# Reshaping a minibinder against SoxZ, swap by swap

The target was a bacterial sulphur oxidation protein containing a SoxZ domain: MIEKRLLNDNITIRKPVQSMVPGTRQPVYDYEVLATGIKARFDPGGTPSSRNVMGQTPKRTFRLFLNPTELKANYEIIRESDGEVFIATDVKNFWGHHLEATVEEKK

The starting design was a helical minibinder of 86 residues: SIIKEAEKEMEEIYDLIEEVLDKIEKVEGTELAKRKLRIVENIAFNGLGDKEESIELYKKTGKGYKDFINKLKEAIKEIEELEKLL

Computed backbone of the complex, before any changes:
């Protein structure tokens, strides 16, 4: 596991869930909180989910480092220090020692 | 095997990182502590790869992460020498 002294942020992880509008078959998409207070580190960069295309403004991406926990693509990450919200686009597993995720700003 | 060697190196590197961080605390505030913290962070967050990347590095270089291991061991020695002078 990454030494927690190197993980200078806290995050909330939310899993995407689908339900139905009561009394109908209309889907509602939302997120369910999986965990709060997870120690993590944001570094600049990361593998963008979209390719550079002329005329498009790239979403800001970060590399997120954290110890093993349930995290997959399309999960929501909330940085607890400022409330900024991100979507995970890729998750690498480092021999079971820790995770590195690519996260994009949700804006 | 290459997989076993890469796994062993990863375990050793994380153990050494922990040891360097413990040593840094003993000389906190010094320029040496600041420099060695940057080395640790660079190795931990920019230098190490996942399983596939680590195995490929070992195949391409024959030495994998040995340079990082040596850097971390040197950092420990340098901090220990400073600690003796304080």
């Amino acid at each position: 596991m990454i030494e927690k002294r190197l993980l200078n942020d806290n995050i909330t992880i939310r899993k995407p869930v689908q339900s139905m509008v009561p009394g109908t078959r209309q889907p509602v998409y939302d997120y369910e909180v999986l965990a709060t207070g997870i120690k993590a580190r944001f570094d600049p960069g990361g593998t963008p989910s979209s390719r550079n295309v002329m005329g498009q403004t790239p979403k800001r991406t970060f590399r997120l480092f954290l110890n093993p926990t349930e995290l997959k693509a399309n999960y929501e990450i909330i940085r607890e220090s400022d409330g900024e919200v991100f979507i995970a686009t890729d998750v690498k597993n480092f021999w079971g020692h820790h995770l590195e995720a690519t996260v994009e700003e949700k804006k | 095997s290459i997989i076993k060697e890469a796994e062993k190196e990863m375990e050793e590197i994380y153990d050494l990182i922990e040891e360097v961080l413990d040593k840094i605390e003993k000389v906190e505030g010094t320029e040496l502590a600041k420099r060695k913290l940057r080395i640790v962070e660079n190795i931990a967050f920019n230098g190490l790869g996942d399983k596939e990347e680590s195995i490929e590095l070992y195949k391409k270089t024959g030495k994998g992460y040995k340079d990082f291991i040596n850097k971390l061991k040197e950092a420990i020695k340098e901090i220990e020498e400073l600690e003796k002078l304080l």

The target site combined an N-terminal patch (I2, E3, R5, L6), strand residues R41, R63 and F65, and an aromatic-rich stretch from K92 to H98, with W95 in a loop. Nothing was assayed: all structures and effects on binding were predicted by a model.

## 1. L37→F and L57→F

Binder L37, in helix 2, only grazed target L6, and L57, in helix 3, had no steady target contact. Put simply, these swaps were predicted to make the binder stick more tightly, and both were kept.

F37 packed against target L6, while F57 stayed off the interface. The larger ring probably reached the hydrophobic patch better, though neither swap was tested alone.

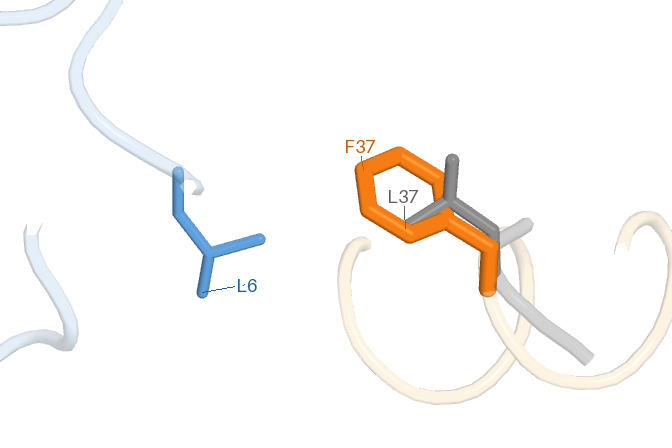
L37→F beside target L6, with the old side chain gray, the new one orange and the target blue. The close-ups each come from a single predicted structure, whose polar contacts are dashed; the text follows the consensus of the predictions, so the two can differ.

## 2. M10→K and E25→Y

In binder helix 1, M10 lay against target W95 and H97, and E25 formed a salt bridge with target R5. For this pair, predicted binding was far lower, and the variant was dropped.

The model could not place the binder with confidence, so contacts offered no explanation. A charge replacing methionine beside aromatic rings may have been costly.

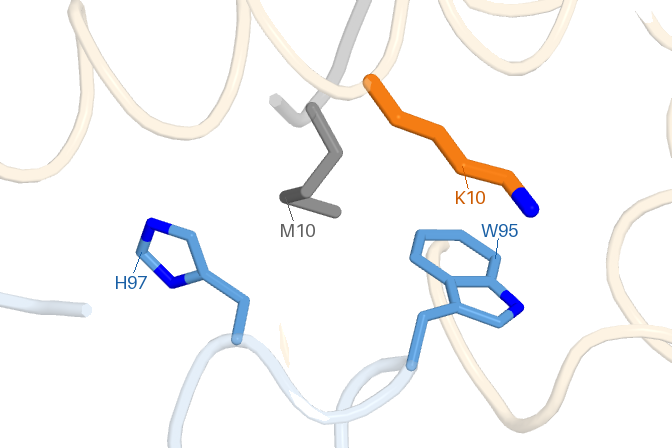
M10→K with target W95 and H97.

## 3. I39→V and A44→L

In binder helix 2, I39 had no steady target contact and A44 just brushed target L6. Looking at these swaps, the computed binding verdict was favorable, and both were carried forward.

L44 reached target I2, and the backbone of binder G49 gained a hydrogen bond to target W95, although some packing on W95 and H97 disappeared. V39 remained off the interface. Leucine plausibly filled space that alanine had left empty.

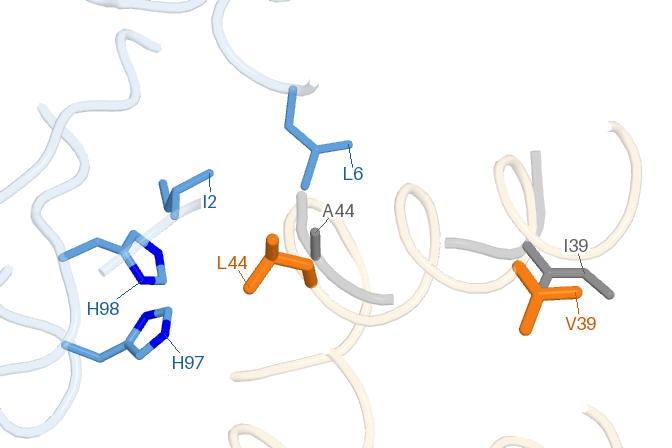
A44→L and I39→V with target I2, L6, H97 and H98.

## 4. D50→E and F68→N

Binder loop residue D50 skimmed target K92 through W95, while F68, in helix 4, made no lasting target contact. The pair made the modelled binder stick more tightly and joined the best design so far.

E50 packed against target K92 and F94, and N68 found no partner. Glutamate's extra methylene may have improved its reach toward the positive lysine, but a contribution from N68 could not be excluded.

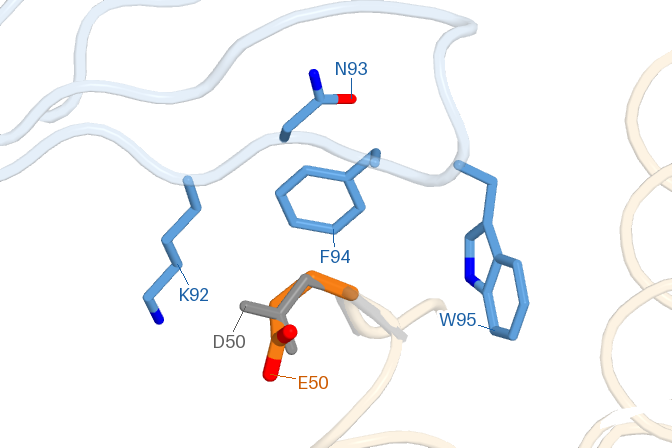
D50→E with target K92, N93, F94 and W95.

## 5. E7→L and L44→K

Binder E7, in helix 1, rested on target W95, and L44 on target I2. For these swaps, expected binding was much lower, so neither was kept.

L7 still met target W95. K44 retained target I2, adding a salt bridge to E3 and a hydrogen bond to the M1 backbone. Those bonds may not have repaid the cost of partly burying a charge.

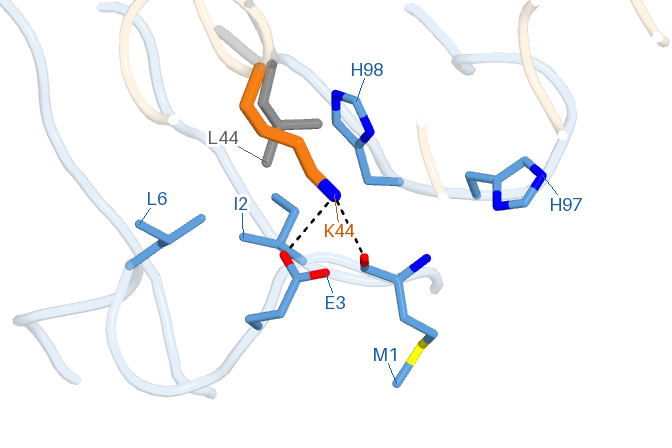
L44→K among target M1, I2, E3 and L6.

## 6. A6→L and E18→W

In binder helix 1, A6 touched target W95, while E18 by now had no steady partner. The predicted binding verdict was about neutral, and the best design so far stood.

The new leucine still touched target W95, and W18 packed on target E3 and hydrogen-bonded to the M1 backbone. Binder F37, E41 and F45 lost contacts with the target's N-terminal patch, perhaps cancelling the gains.

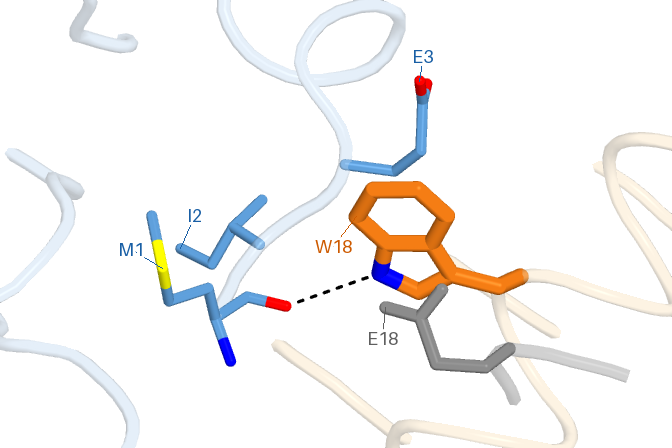
E18→W with target M1, I2 and E3.

## 7. Y14→N and E18→K

Binder Y14, in helix 1, packed against target H97 and H98, whereas E18 was unengaged. Put simply, the binder was predicted to stick far less tightly, and the swaps were discarded.

K18 met target E3, but N14 left both histidines and only grazed target M1. Asparagine was probably too small to replace the ring.

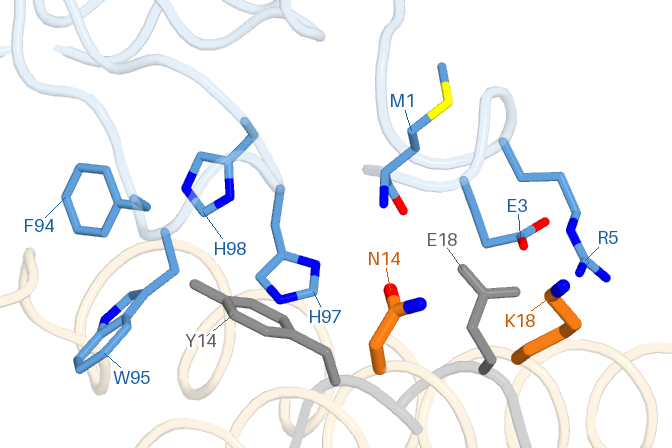
Y14→N and E18→K with target M1, E3, H97 and H98.

## 8. Y14→L and F45→M

Binder Y14 lay on target H97 and H98, and F45, in helix 2, spanned target I2, L6, R41 and F65. For this pair, computed binding was lower, and it was set aside.

L14 held only target H97. M45 kept target R41, F65 and a backbone hydrogen bond to R63, but lost I2 and L6. Each aromatic ring seemed to cover more surface than its replacement.

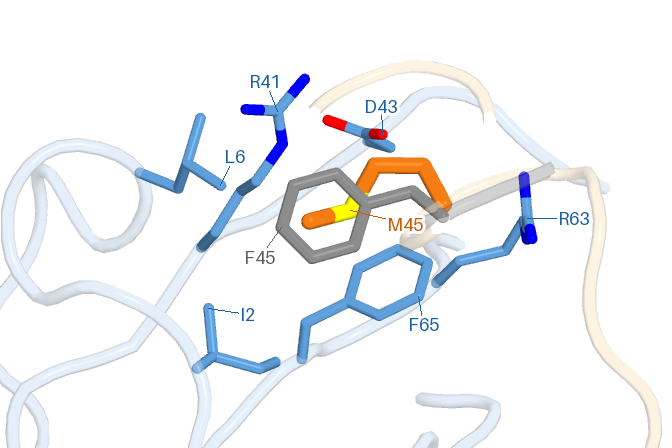
F45→M with target I2, L6, R41, R63 and F65.

## 9. Y14→L and L21→T

The same swap at the histidine-facing binder Y14 came with one at L21, which packed on target E3 from helix 1. The modelled binding verdict was strongly unfavorable, and neither was retained.

L14 again missed target H98, and T21 scarcely reached target E3. The steeper fall than in variant 8 suggested that, alongside L14, shortening L21 cost more than F45→M had.

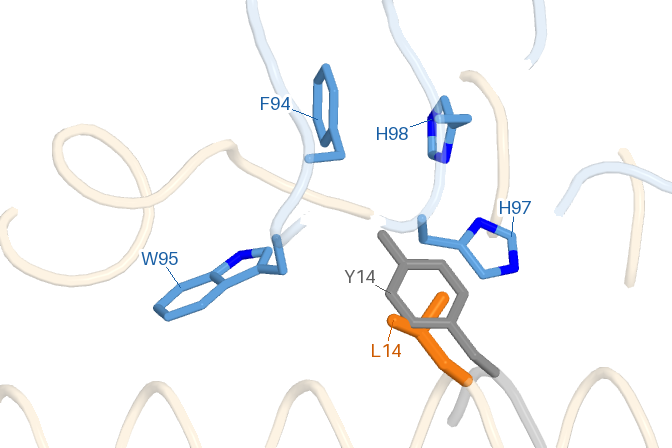
Y14→L with target F94, W95, H97 and H98.

## 10. F37→V and E50→K

Binder F37 covered target R5 and L6, and E50 leaned on target K92 and F94. These swaps made the modelled binder stick much less tightly and were rejected.

Neither new residue held a steady target contact. Valine probably lacked the reach, while lysine may have been repelled by target K92.

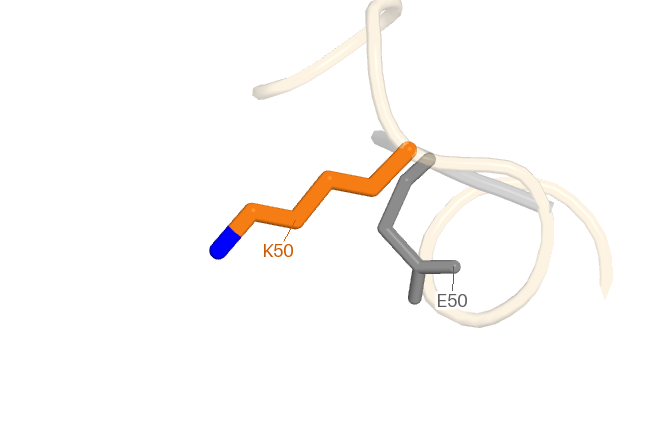
E50→K, with the old binder laid onto the new pose and no target residue near enough to draw.

## 11. Y14→H and F45→I

Binder Y14 met target H97 and H98, while F45 linked target I2 and L6 with R41 and F65. For these swaps, predicted binding was far lower, and both were dropped.

H14 kept both target histidines and even hydrogen-bonded to H98. I45 packed on target D43 and F65 but lost I2, L6 and R41. Branched isoleucine may have fitted poorly where a flat ring had lain, though H14 could also have contributed.

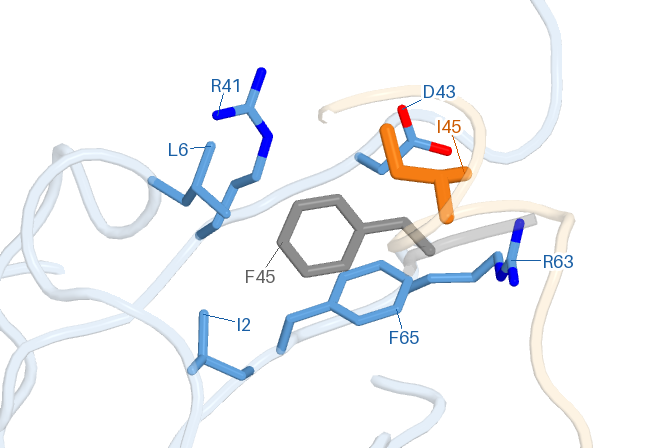
F45→I with target I2, L6, R41, D43 and F65.

## 12. A6→I and K51→M

Binder A6 and K51, the latter in helix 3, both touched target W95. Looking at this pair, the computed binding verdict was very unfavorable, and the design stayed unchanged.

Both replacements still touched target W95, so local contacts did not explain the drop. Contacts with the target's N-terminal patch were lost, but the same ones had gone in the neutral variant 6.

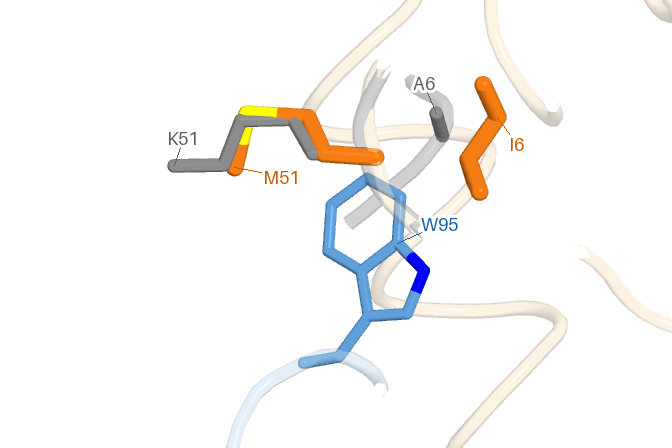
K51→M and A6→I around target W95.

## 13. Y14→R and E41→S

Binder Y14 sat against target H97 and H98. E41, in helix 2, packed on target L6 and formed a salt bridge with target R41. Put simply, this binder was expected to stick far less tightly, and it was discarded.

R14 kept only target H97, and S41 hardly reached either former partner. Losing both ring packing and a charge pair was the likely cause.

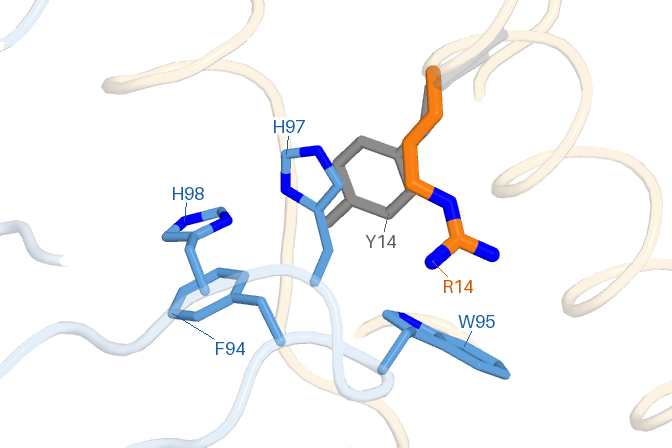
Y14→R with target F94, W95, H97 and H98.

## 14. F37→K and L44→A

Binder F37 rested on target R5 and L6, and L44 on target I2. For this variant, modelled binding was lower, so it was not adopted.

K37 had no stable target contact, and A44 merely brushed target L6 and H98. This fitted the idea that the N-terminal patch favored large hydrophobic partners.

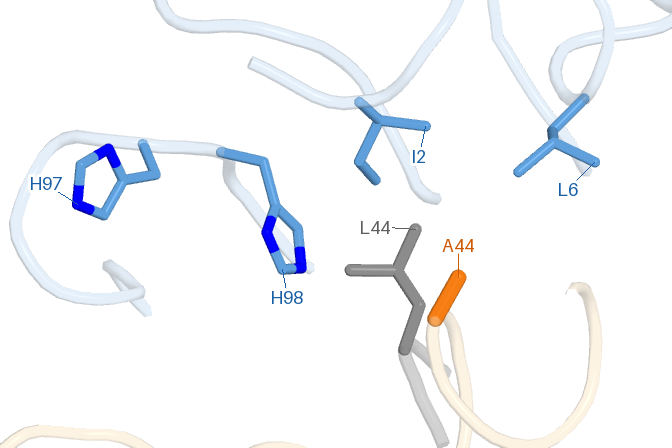
L44→A with target I2, L6, H97 and H98.

## 15. I24→Q and L44→H

Binder I24, in helix 1, grazed target R5, and L44 contacted target I2. The predicted binding verdict was strongly unfavorable, and neither swap survived.

Q24 made no steady target contact, while H44 packed on target I2, L6 and H98. A polar ring may have suited this greasy spot poorly, or losing I24 may have disturbed the binder's own packing.

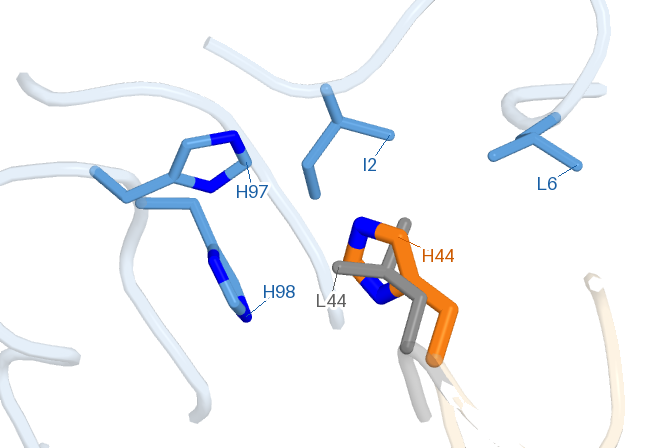
L44→H with target I2, L6, H97 and H98.

## 16. E41→P and L48→F

Binder E41 engaged target L6 and R41, and loop residue L48 lightly touched target F94. These swaps were predicted to make the binder stick much less tightly and were left behind.

P41 kept target L6 but lost the salt bridge, and F48 still only skimmed target F94. Proline, which lacks a backbone NH, probably also strained helix 2.

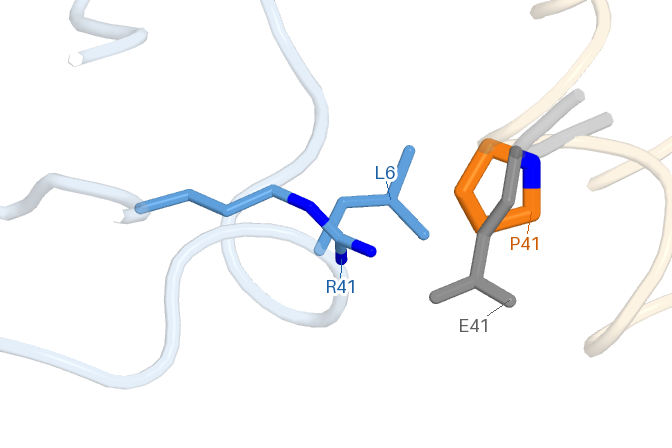
E41→P with target L6 and R41.

## 17. Y14→E and V40→I

Binder Y14 packed on target H97 and H98, and V40, in helix 2, just reached target L6. For this pair, computed binding was far lower, and it was rejected.

E14 hydrogen-bonded to the target's M1 backbone and kept H97 but lost H98, while I40 settled on target L6. The new contacts apparently could not replace the tyrosine ring.

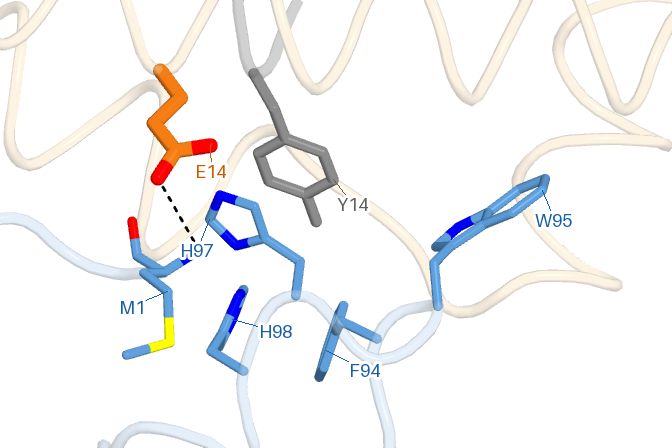
Y14→E with target M1, H97 and H98.

## 18. A6→Q and E50→I

Binder A6 touched target W95, and E50 lay along target K92 and F94. Looking at these swaps, the expected binding verdict was very unfavorable, and neither was kept.

Both new residues retained those partners, but binder G49 lost its hydrogen bond to target W95. Isoleucine removed a negative charge near target K92 and may have reshaped the loop.

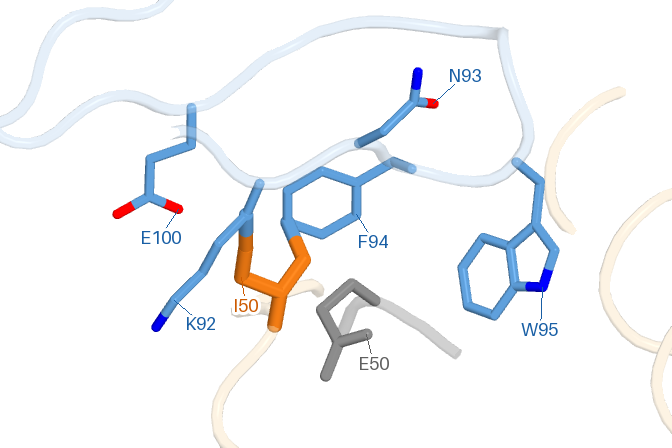
E50→I with target K92, N93, F94 and W95.

## 19. M10→F and Y14→P

Binder M10 rested on target W95, and Y14 on target H97 and H98. Put simply, the modelled binder stuck far less tightly, and the swaps were dropped.

F10 spread across target F94, W95 and H97, but P14 had little hold on the target, and binder E53 lost its salt bridge to target K92. Proline likely distorted helix 1 as well as removing the aromatic ring.

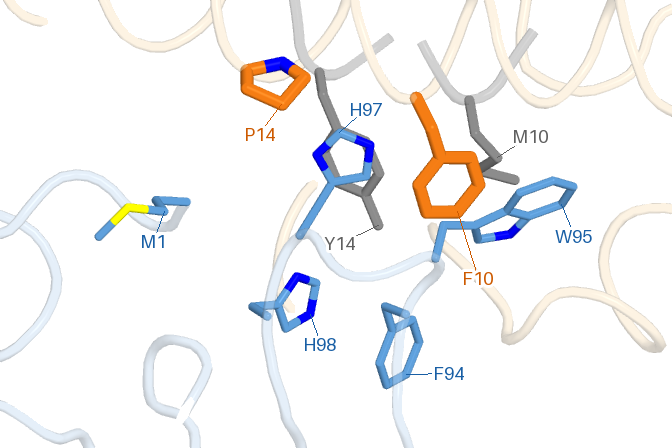
Y14→P and M10→F with target F94, W95, H97 and H98.

## What the predictions favored

The best design overall was variant 4, carrying L37→F, I39→V, A44→L, D50→E, L57→F and F68→N. It had a confidently modelled interface and was predicted to bind far better than the start.

Its sequence was: SIIKEAEKEMEEIYDLIEEVLDKIEKVEGTELAKRKFRVVENILFNGLGEKEESIEFYKKTGKGYKDNINKLKEAIKEIEELEKLL

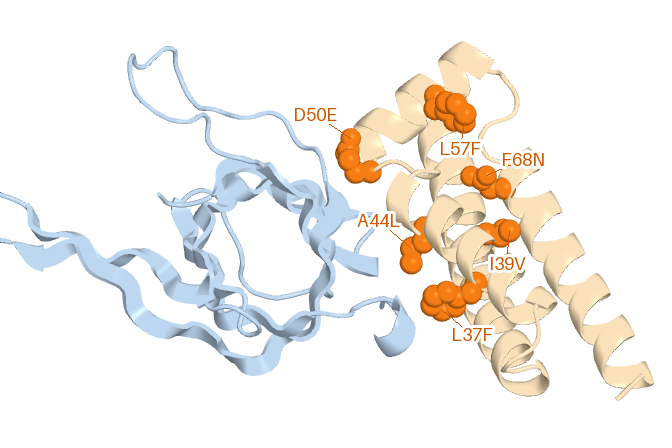
The final complex, with the target pale blue, the binder pale orange and side chains that differ from the start as orange spheres.

The predictions favored large hydrophobic side chains on binder helix 2: F37 against target R5 and L6, L44 against target I2, and F45 joining that patch to target F65. On helix 1 they favored tyrosine at 14, facing target H97 and H98, and leucine at 21, beside target E3. Binder A6, E7, M10 and K51 surrounded target W95.

Acidic binder residues suited the target's positive charges, with E41 at target R41, and E50 and E53 at target K92. Hydrogen bonds ran from binder N46 and the F45 backbone to target R63, and from the binder's G49 backbone to target W95.

The predictions argued against replacing binder Y14 or F45, putting small or polar residues at 37 or 44, removing the acids at 41 or 50, and placing proline in the contacting helices. Because swaps came in pairs, each single-position lesson remained an inference, and extra contacts alone did not ensure better predicted binding.